# Shaping an antibody Fv against a Hornefia DtxR-type protein

A tyrosine in a loop, directly after an arginine, is the landmark of this site on an HTH dtxR-type domain-containing protein from Hornefia. The binder is an antibody Fv. All structures and binding effects here are predictions, and none has been measured.

Target sequence, possibly a single domain: MKLTSSHLKYLLAIYEIAKETPEVSSSGIARKLSVSKPSVSTMLVSLQERGFLVKERYGKVHLTDSGYQIARRISENVDTLVDNLPKTGLALTSGEIHAIACIVATEMPDKNFTSV

Starting Fv: VH: QVQLQETGGGLVQPGGSMKISCVTSGFNFRNYDMSWVRQSPGKGLEWVAEIQHYYSGSTTYYAPSVKGRFTVSRDDSQNMVYLQMNNLRAEDTGIYYCAQILGDAGAFRYWGQGTTVTVSS VL: DIVLTQTPLTLPVSPGQRATISCRASQSLIYDGDDYLNWYQQKPGQPPKLLVHAASILASGVPARFSGSGSGTDFTLTIHPVEPEDFATYYCQQGYSRILTFGGGTKLEIK

In silico complex, binder last:
């Protein structure tokens, strides 16, 4: 089953938060993505049903092995884009480069991702 | 097409032991916390035990009324959850449901049909 | 243990009308801005069925005539219009504490 760009954005966000803190929370996801907590709740249920994460009480979230593998591949694409976007000659700050890389990595045609 | 089916209930004398089982299908079982909930005419619905998903280490929790007497376990390869009940008392009588826990708010999303445990002399 | 008190114990209504069921908790159920209160429907011979989680979020496949509201200690389940298949017993349940508890139930009866 094909993942949407929204699914990929959530998986990437969870992966990035996990690098910075020992626990990933629904509130942290909502802040990072600038979305409402009900929207986060709905999406997390969908991703859990698809086998990419587990929701715990008190808003805690864990990636499964499958979710981690997808998020890591997206993150690697982000790194590739970050390395190559400055070569375009566009006048971008490092923050803008990362943001654009995340947008592109999650909106790219999904040739490399499958549902578990 | 999520399915949960409890088996193993029946009649047991006070002080006795019984093991009940729940077979599941239609969801990624190892990714979900599971619970046992019982229901009786005298006490209504009562949470009994929880066993957490694989990635949390399958940690277990018990209601005070059963702690030390009941043991919840799971077999992720068979999609099964179990409840070993020892030193049974009359107040343990009821219908035992297994349920899938929805992480937010600690809700019980999907329930089995239940199996009846009767503790009577 | 957190005590959940449901009122009324029995609620007679006619199909087409509004039913309002109350659940009051002995302490606040708010954690990090979310209410840890859930609602279930149970018909005789059947297990409970989840209707609402986190006070106000409808479970998948539940008709829009069901709604949950309230926060903190006072919660309400509303059914309007009541349909013939809605006559059942309704339970609230809290997931705030490690020790989860249920309300005593409200029986919705045909008037």
């Amino acid at each position: 089953m094909k993942l949407t760009s929204s699914h990929l954005k959530y998986l990437l966000a969870i992966y990035e938060i996990a690098k910075e803190t020992p626990e990933v929370s629904s509130s942290g996801i909502a802040r990072k993505l600038s979305v409402s907590k009900p929207s986060v709740s709905t999406m997390l249920v969908s991703l859990q049903e698809r086998g990419f994460l587990v929701k715990e009480r008190y808003g805690k979230v864990h990636l499964t092995d499958s979710g981690y593998q997808i998020a890591r591949r997206i993150s690697e694409n982000v790194d590739t884009l970050v390395d190559n976007l400055p070569k375009t000659g566009l006048a971008l700050t490092s923050g803008e480069i990362h943001a654009i890389a995340c947008i592109v990595a999650t909106e790219m045609p999904d040739k490399n991702f499958t549902s578990v | 097409q999520v399915q949960l089916q409890e088996t193993g209930g029946g009649l047991v004398q006070p002080g006795g032991s019984m093991k009940i089982s729940c077979v599941t299908s239609g969801f990624n079982f190892r990714n979900y916390d599971m619970s046992w909930v019982r229901q009786s005419p005298g006490k209504g619905l009562e949470w009994v035990a929880e066993i957490q998903h694989y990635y949390s280490g399958s940690t277990t929790y018990y209601a005070p009324s059963v702690k030390g007497r009941f043991t919840v376990s799971r077999d992720d390869s068979q999609n099964m959850v179990y409840l070993q009940m020892n030193n049974l008392r009359a107040e343990d009588t009821g219908i035992y449901y297994c349920a899938q826990i929805l992480g937010d708010a600690g809700a019980f999303r999907y329930w089995g049909q239940g199996t009846t445990v009767t503790v009577s002399s | 243990d957190i005590v959940l008190t449901q009122t009324p114990l029995t609620l007679p209504v006619s199909p087409g009308q509004r039913a309002t069921i109350s659940c009051r908790a002995s302490q606040s159920l708010i954690y990090d801005g979310d209410d840890y209160l859930n609602w279930y429907q149970q018909k005789p011979g059947q297990p409970p069925k989840l209707l609402v989680h986190a006070a106000s979020i409808l479970a998948s496949g539940v008709p829009a005539r069901f709604s949950g509201s309230g926060s903190g200690t006072d919660f309400t389940l509303t059914i309007h219009p009541v349909e013939p298949e809605d006559f059942a017993t309704y339970y609230c349940q809290q997931g705030y504490s490690r020790i989860l508890t249920f309300g005593g139930g409200t029986k919705l009866e045909i008037k």

Numbering runs sequentially along each chain. Binder residues carry VH or VL, and all others belong to the target. Each trial modifies the baseline, the best design so far.

## The heavy-chain rim and the Tyr58 loop

Q: In trial 1, what does VH Y55R do? This CDR-H2 tyrosine lies against Thr64 and Asp65 and hydrogen-bonds to the Asp65 backbone.

A: The mutation is predicted to be neutral and is not kept. VH Arg55 forms a salt bridge with Asp65, which may simply offset the ring's lost contacts.

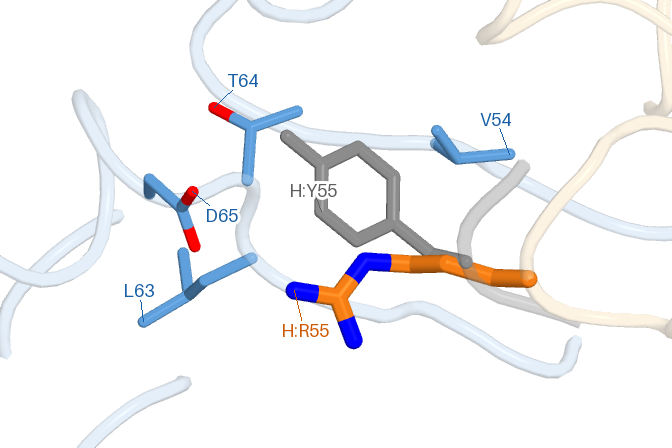
VH Y55R is shown near Val54, Thr64 and Asp65, with the old side chain gray, the new one orange and the target blue. Only one of the repeated predictions is pictured each time, with dashes for its possible hydrogen bonds; only those that persist from model to model count as bonds in the text.

Q: Trial 2 pairs VH H53N with VL Y36F. The histidine contacts Val54 and hydrogen-bonds to Glu56, while the tyrosine rests on Tyr58 and bonds to its backbone. What follows?

A: Predicted affinity holds level, so the baseline stays. Both hydrogen bonds go, but VH Asn53 still meets Val54 and VL Phe36 lies against Arg57 and Tyr58. VH Ser56 bonds to Glu56 and VH Tyr55 reaches Val54, perhaps compensating.

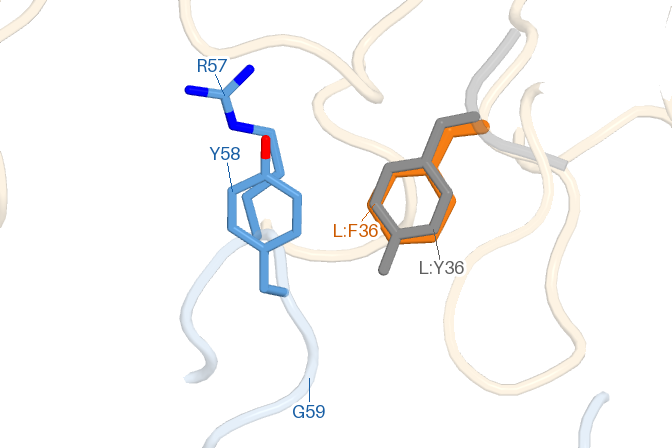
VL Y36F is shown beside Arg57, Tyr58 and Gly59.

Q: Trial 3 makes VH N31L in CDR-H1, where the asparagine sits against Val54. How does it fare?

A: Predicted affinity rises, and this becomes the baseline. VH Leu31 nestles among Gly51, Val54 and Thr64, and its backbone hydrogen-bonds to Gln48. A nonpolar side chain probably covers this patch better, outweighing lost contacts elsewhere, including the VH Tyr55 bond to Asp65.

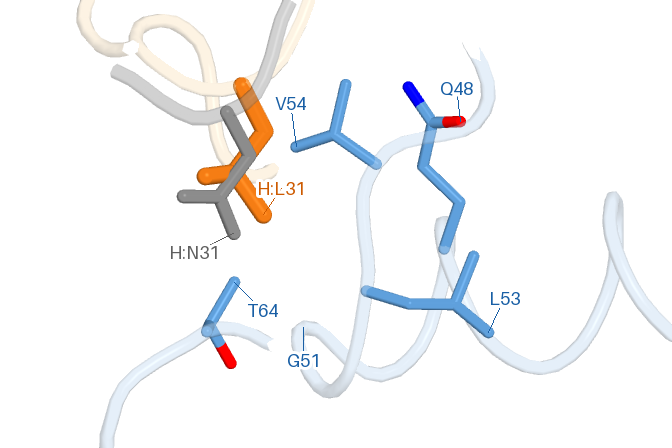
VH N31L is shown among Gln48, Gly51, Leu53, Val54 and Thr64.

Q: What about VH Y32F with VL G33L, in trial 4? The tyrosine leans on Gln48 and bonds to the Glu49 backbone, and the glycine only grazes Lys37.

A: The pair scores level with the baseline and is dropped. VH Phe32 lies against Gln48 and Glu49, suggesting that the hydroxyl is dispensable. VL Leu33 still only grazes Lys37.

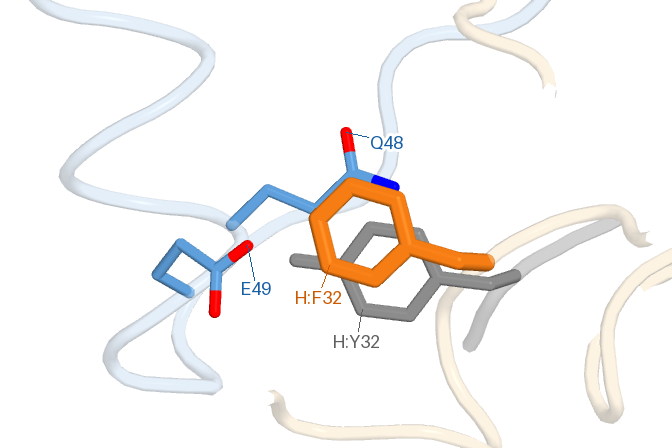
VH Y32F is shown next to Gln48 and Glu49.

Q: Trial 5 combines VH N28I and VH Y55R. The asparagine brushes Glu49, Arg50 and Gly51, and the tyrosine now rests on Thr64 alone. What happens?

A: This design is superior by the score, and both mutations carry forward. VH Ile28 brushes the same residues and VH Arg55 only skims Leu63 and Thr64, so contacts do not explain the gain. Y55R was neutral earlier, which hints at the isoleucine, but that was on another baseline.

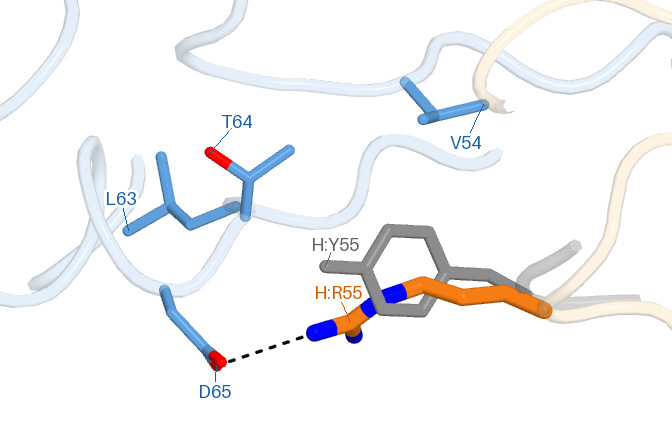
VH Y55R is shown near Val54, Leu63, Thr64 and Asp65.

## CDR-H3 and the CDR1 loops

Q: In trial 6, what comes of VH D104S, at a CDR-H3 aspartate that hydrogen-bonds to Ser41?

A: Predicted affinity is essentially unchanged, and the aspartate stays. Serine keeps the bond, so a small polar group appears sufficient.

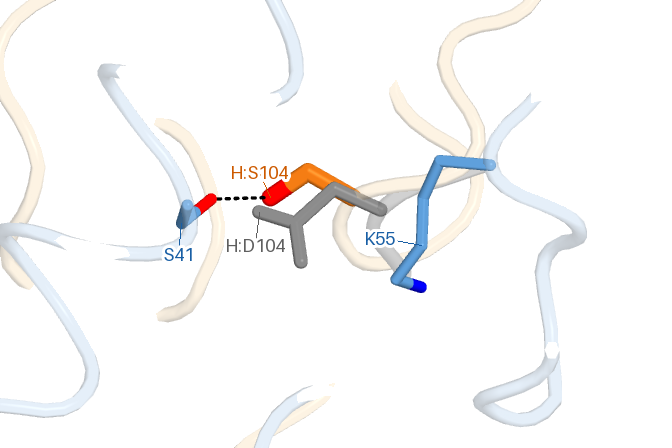
VH D104S is shown with Ser41 and Lys55.

Q: Trial 7 joins VH D104S, at that Ser41 contact, to VH I101T, whose isoleucine just reaches Arg57. Does the score move?

A: The pair is predicted to be neutral and is set aside. VH Ser104 again bonds to Ser41, and VH Thr101 remains marginal to Arg57, which likely leaves little to gain or lose.

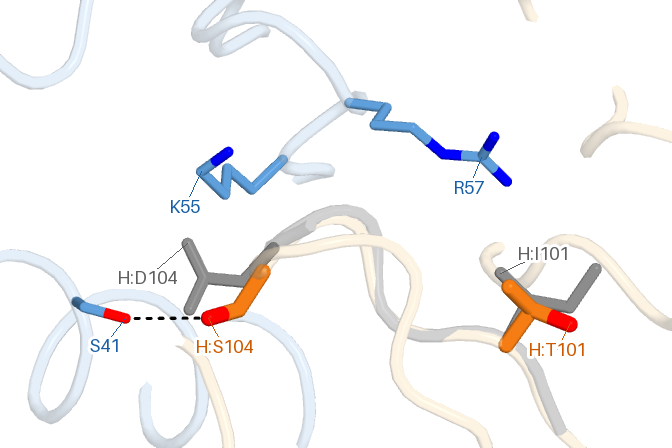
VH D104S and VH I101T are shown with Ser41, Lys55 and Arg57.

Q: Trial 8 tests VL D35N, a CDR-L1 position with no lasting target contact. Does removing its charge matter?

A: The design scores about the same and is not adopted. Asparagine also stays clear of the target, the probable reason.

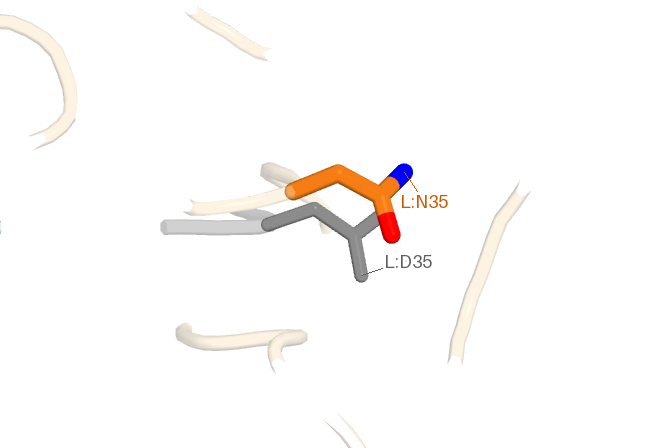
VL D35N is shown with no target residue close enough to draw.

Q: Trial 9 puts leucine at two sites, VH Y32L and VL G33L. The tyrosine contacts Gln48 and the Glu49 backbone, and the glycine skims Lys37. What results?

A: Predicted affinity falls sharply, so both are discarded. VH Leu32 still meets Gln48 but makes no Glu49 bond, and VL Leu33 stays peripheral. VH Leu31 loses its backbone bond to Gln48, and new hydrogen bonds elsewhere do not make up the deficit. Since G33L was tolerated alongside VH Phe32, losing the aromatic ring is the likely cause.

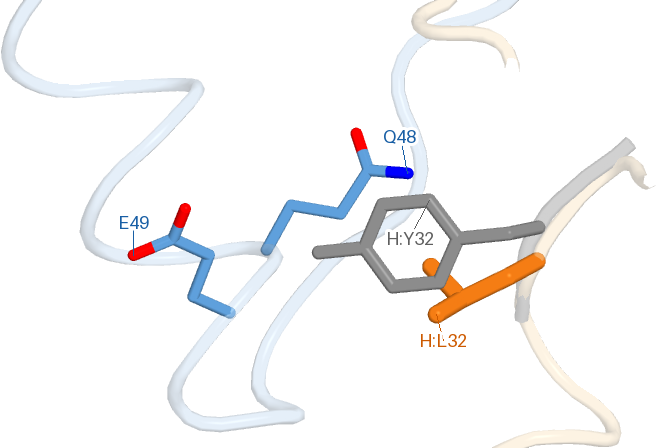
VH Y32L is shown beside Gln48 and Glu49.

## The Val54–Arg57 strand and the helix before it

Q: Trial 10 brings together VH H53N and VH S58G. The histidine presses on Val54 and Glu56, while the serine has no stable contact. What is the effect?

A: The pair is predicted to boost binding and becomes the baseline. VH Asn53 makes only slight contact and VH Gly58 none, but VH Arg55 now lies on Val54, salt-bridges Glu56 and hydrogen-bonds to His62. A smaller neighbour or a more flexible loop may let the arginine settle, though neither mutation is tested alone.

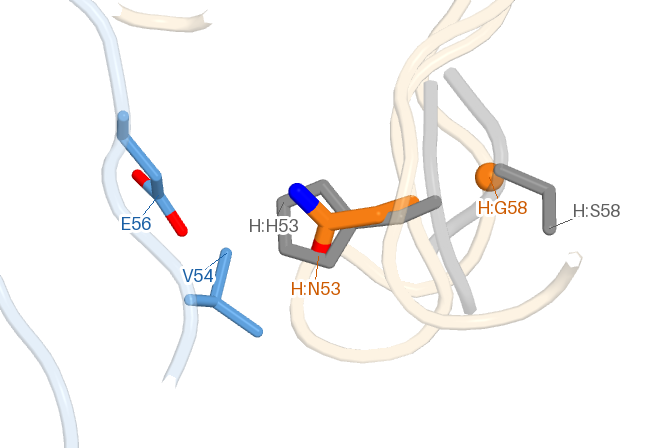
VH H53N and VH S58G are shown near Val54 and Glu56.

Q: In trial 11, how does VH I28T fare, given that the isoleucine only brushes Glu49, Arg50 and Gly51?

A: It scores below the baseline, so isoleucine remains. Threonine has no persistent target contact, suggesting that even a light touch from the larger nonpolar group is useful.

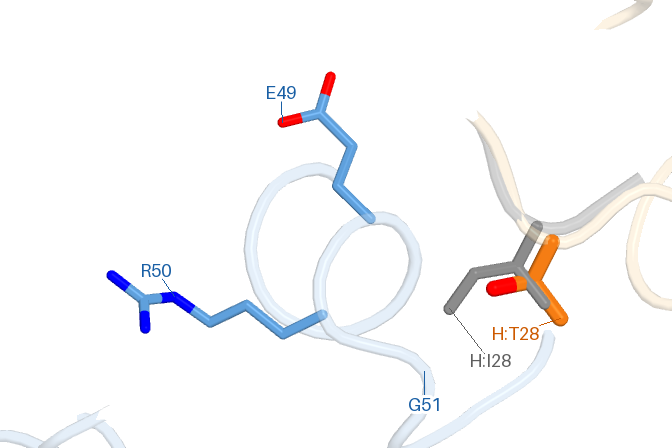
VH I28T is shown near Glu49, Arg50 and Gly51.

Q: Trial 12 makes VL Y36Q and VL G95F. The tyrosine rests on Tyr58 and bonds to its backbone, and the CDR-L3 glycine skims Arg57 and Tyr58. What happens?

A: The pair is predicted to be strongly deleterious and is rejected. VL Gln36 loses touch with the target, VL Phe95 presses on Arg57, and VH Arg55 loses its bonds to Glu56 and His62. Lost ring packing, added bulk or both could be responsible.

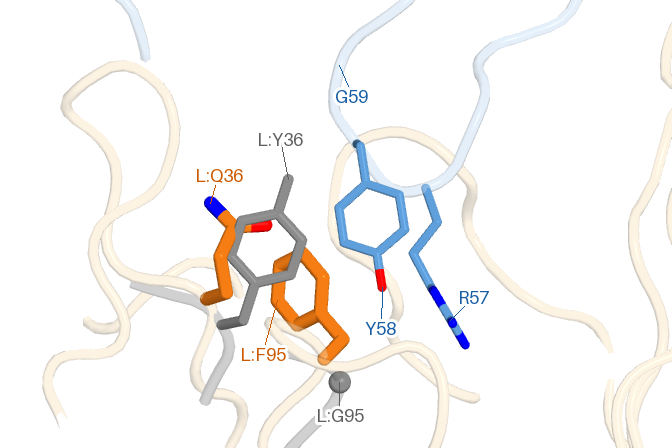
VL Y36Q and VL G95F are shown with Arg57, Tyr58 and Gly59.

Q: What do VH I28N and VH Y32L do in trial 13? The isoleucine grazes Glu49 through Gly51, and the tyrosine leans on Gln48.

A: The design is far inferior by the score, and the baseline stands. VH Asn28 loses contact, while VH Leu32 keeps Gln48. The VH Leu31 bond to Gln48 disappears again, as do the VH Arg55 salt bridge and the VL Asp32 bond to Ser27. Earlier trials suggest that both mutations contribute.

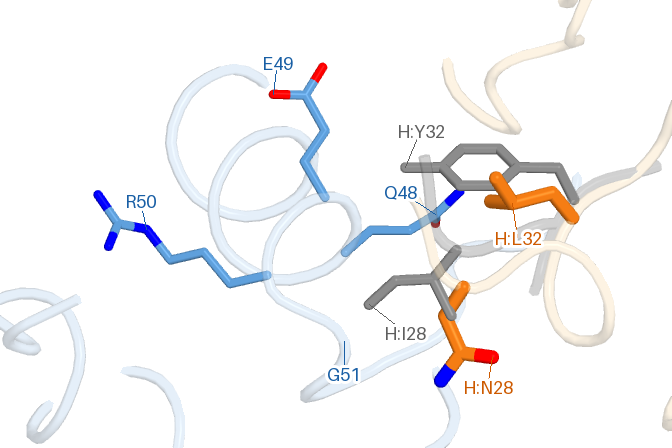
VH Y32L and VH I28N are shown with Gln48, Glu49, Arg50 and Gly51.

## The helical face at Ser41, Val45 and Glu49

Q: Trial 14 couples VH D104S with VH F108L. On this baseline the aspartate bonds to Ser41 and salt-bridges Lys55, and the phenylalanine makes no regular contact. What is the outcome?

A: Predicted affinity barely moves, and neither is retained. VH Ser104 keeps Ser41, and VH Leu108 stays off the target. The Lys55 salt bridge and the one from VH Arg55 to Glu56 both vanish, so neither seems essential.

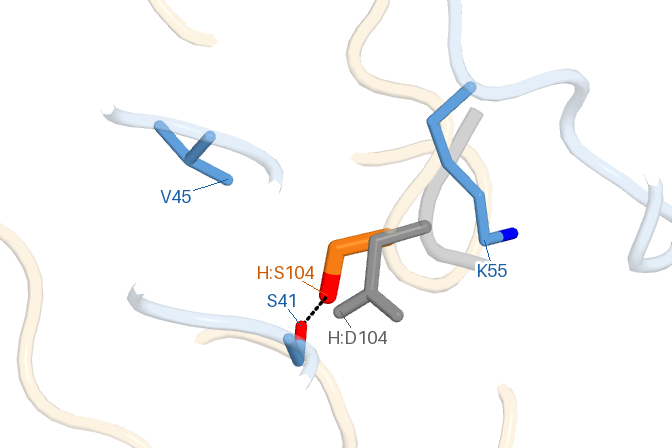
VH D104S is shown with Ser41, Val45 and Lys55.

Q: Trial 15 tests VH R109Q with VL D35N. The arginine salt-bridges Glu49, while the aspartate has no lasting contact. How does it score?

A: It is on a par with the baseline, which stays. VH Gln109 merely brushes Val45 and Glu49, and VL Asn35 remains out of contact. Competition from water may make this salt bridge worth little.

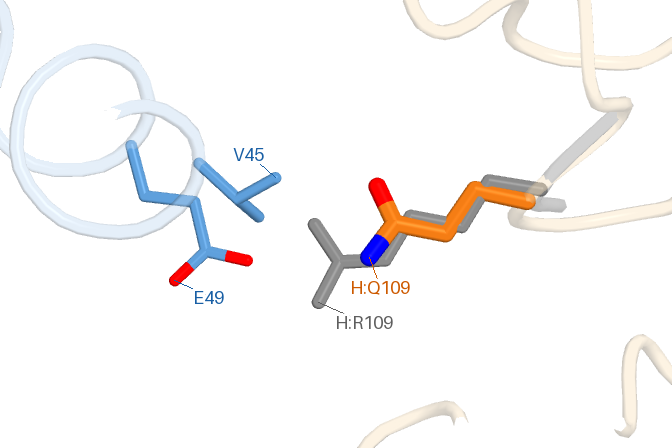
VH R109Q is shown near Val45 and Glu49.

## What the target wants

The best design comes from trial 10 and carries VH N28I, N31L, H53N, Y55R and S58G. It scores far above the start, with a confidently predicted interface.

Final Fv: VH: QVQLQETGGGLVQPGGSMKISCVTSGFIFRLYDMSWVRQSPGKGLEWVAEIQNYRSGGTTYYAPSVKGRFTVSRDDSQNMVYLQMNNLRAEDTGIYYCAQILGDAGAFRYWGQGTTVTVSS VL: DIVLTQTPLTLPVSPGQRATISCRASQSLIYDGDDYLNWYQQKPGQPPKLLVHAASILASGVPARFSGSGSGTDFTLTIHPVEPEDFATYYCQQGYSRILTFGGGTKLEIK

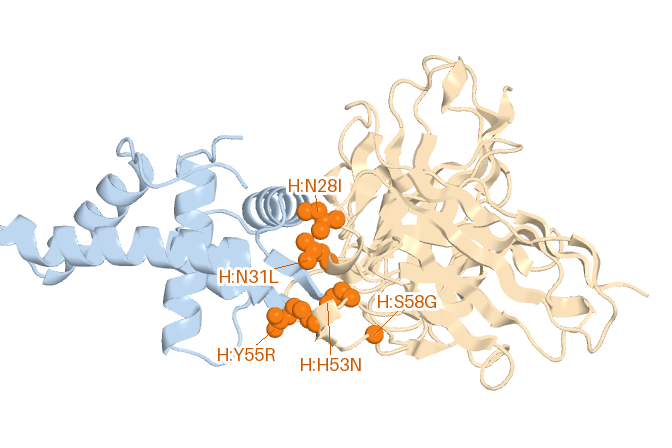
The final complex shows the target in pale blue, the binder in pale orange and the changed side chains as orange spheres.

The predictions favor a nonpolar CDR-H1: isoleucine at VH 28, leucine at VH 31 over Gly51, Val54 and Thr64, and an aromatic ring at VH 32 against Gln48. In CDR-H2 they favor VH Arg55 reaching Glu56 and His62, in the company of VH Asn53 and Gly58.

Around Tyr58, the favored designs keep a ring at VL 36 and glycine at VL 95. VL Tyr31 and Tyr96 also hold that loop, VH Glu50 pairs with Arg57 and VL Asp34 with Lys37, although none of these is tested by mutation. Polar, uncharged residues appear adequate at VH 104 and 109.

The predictions argue against leucine at VH 32, small polar residues at VH 28, and glutamine at VL 36 combined with phenylalanine at VL 95. They also caution against assuming that a salt bridge alone improves binding.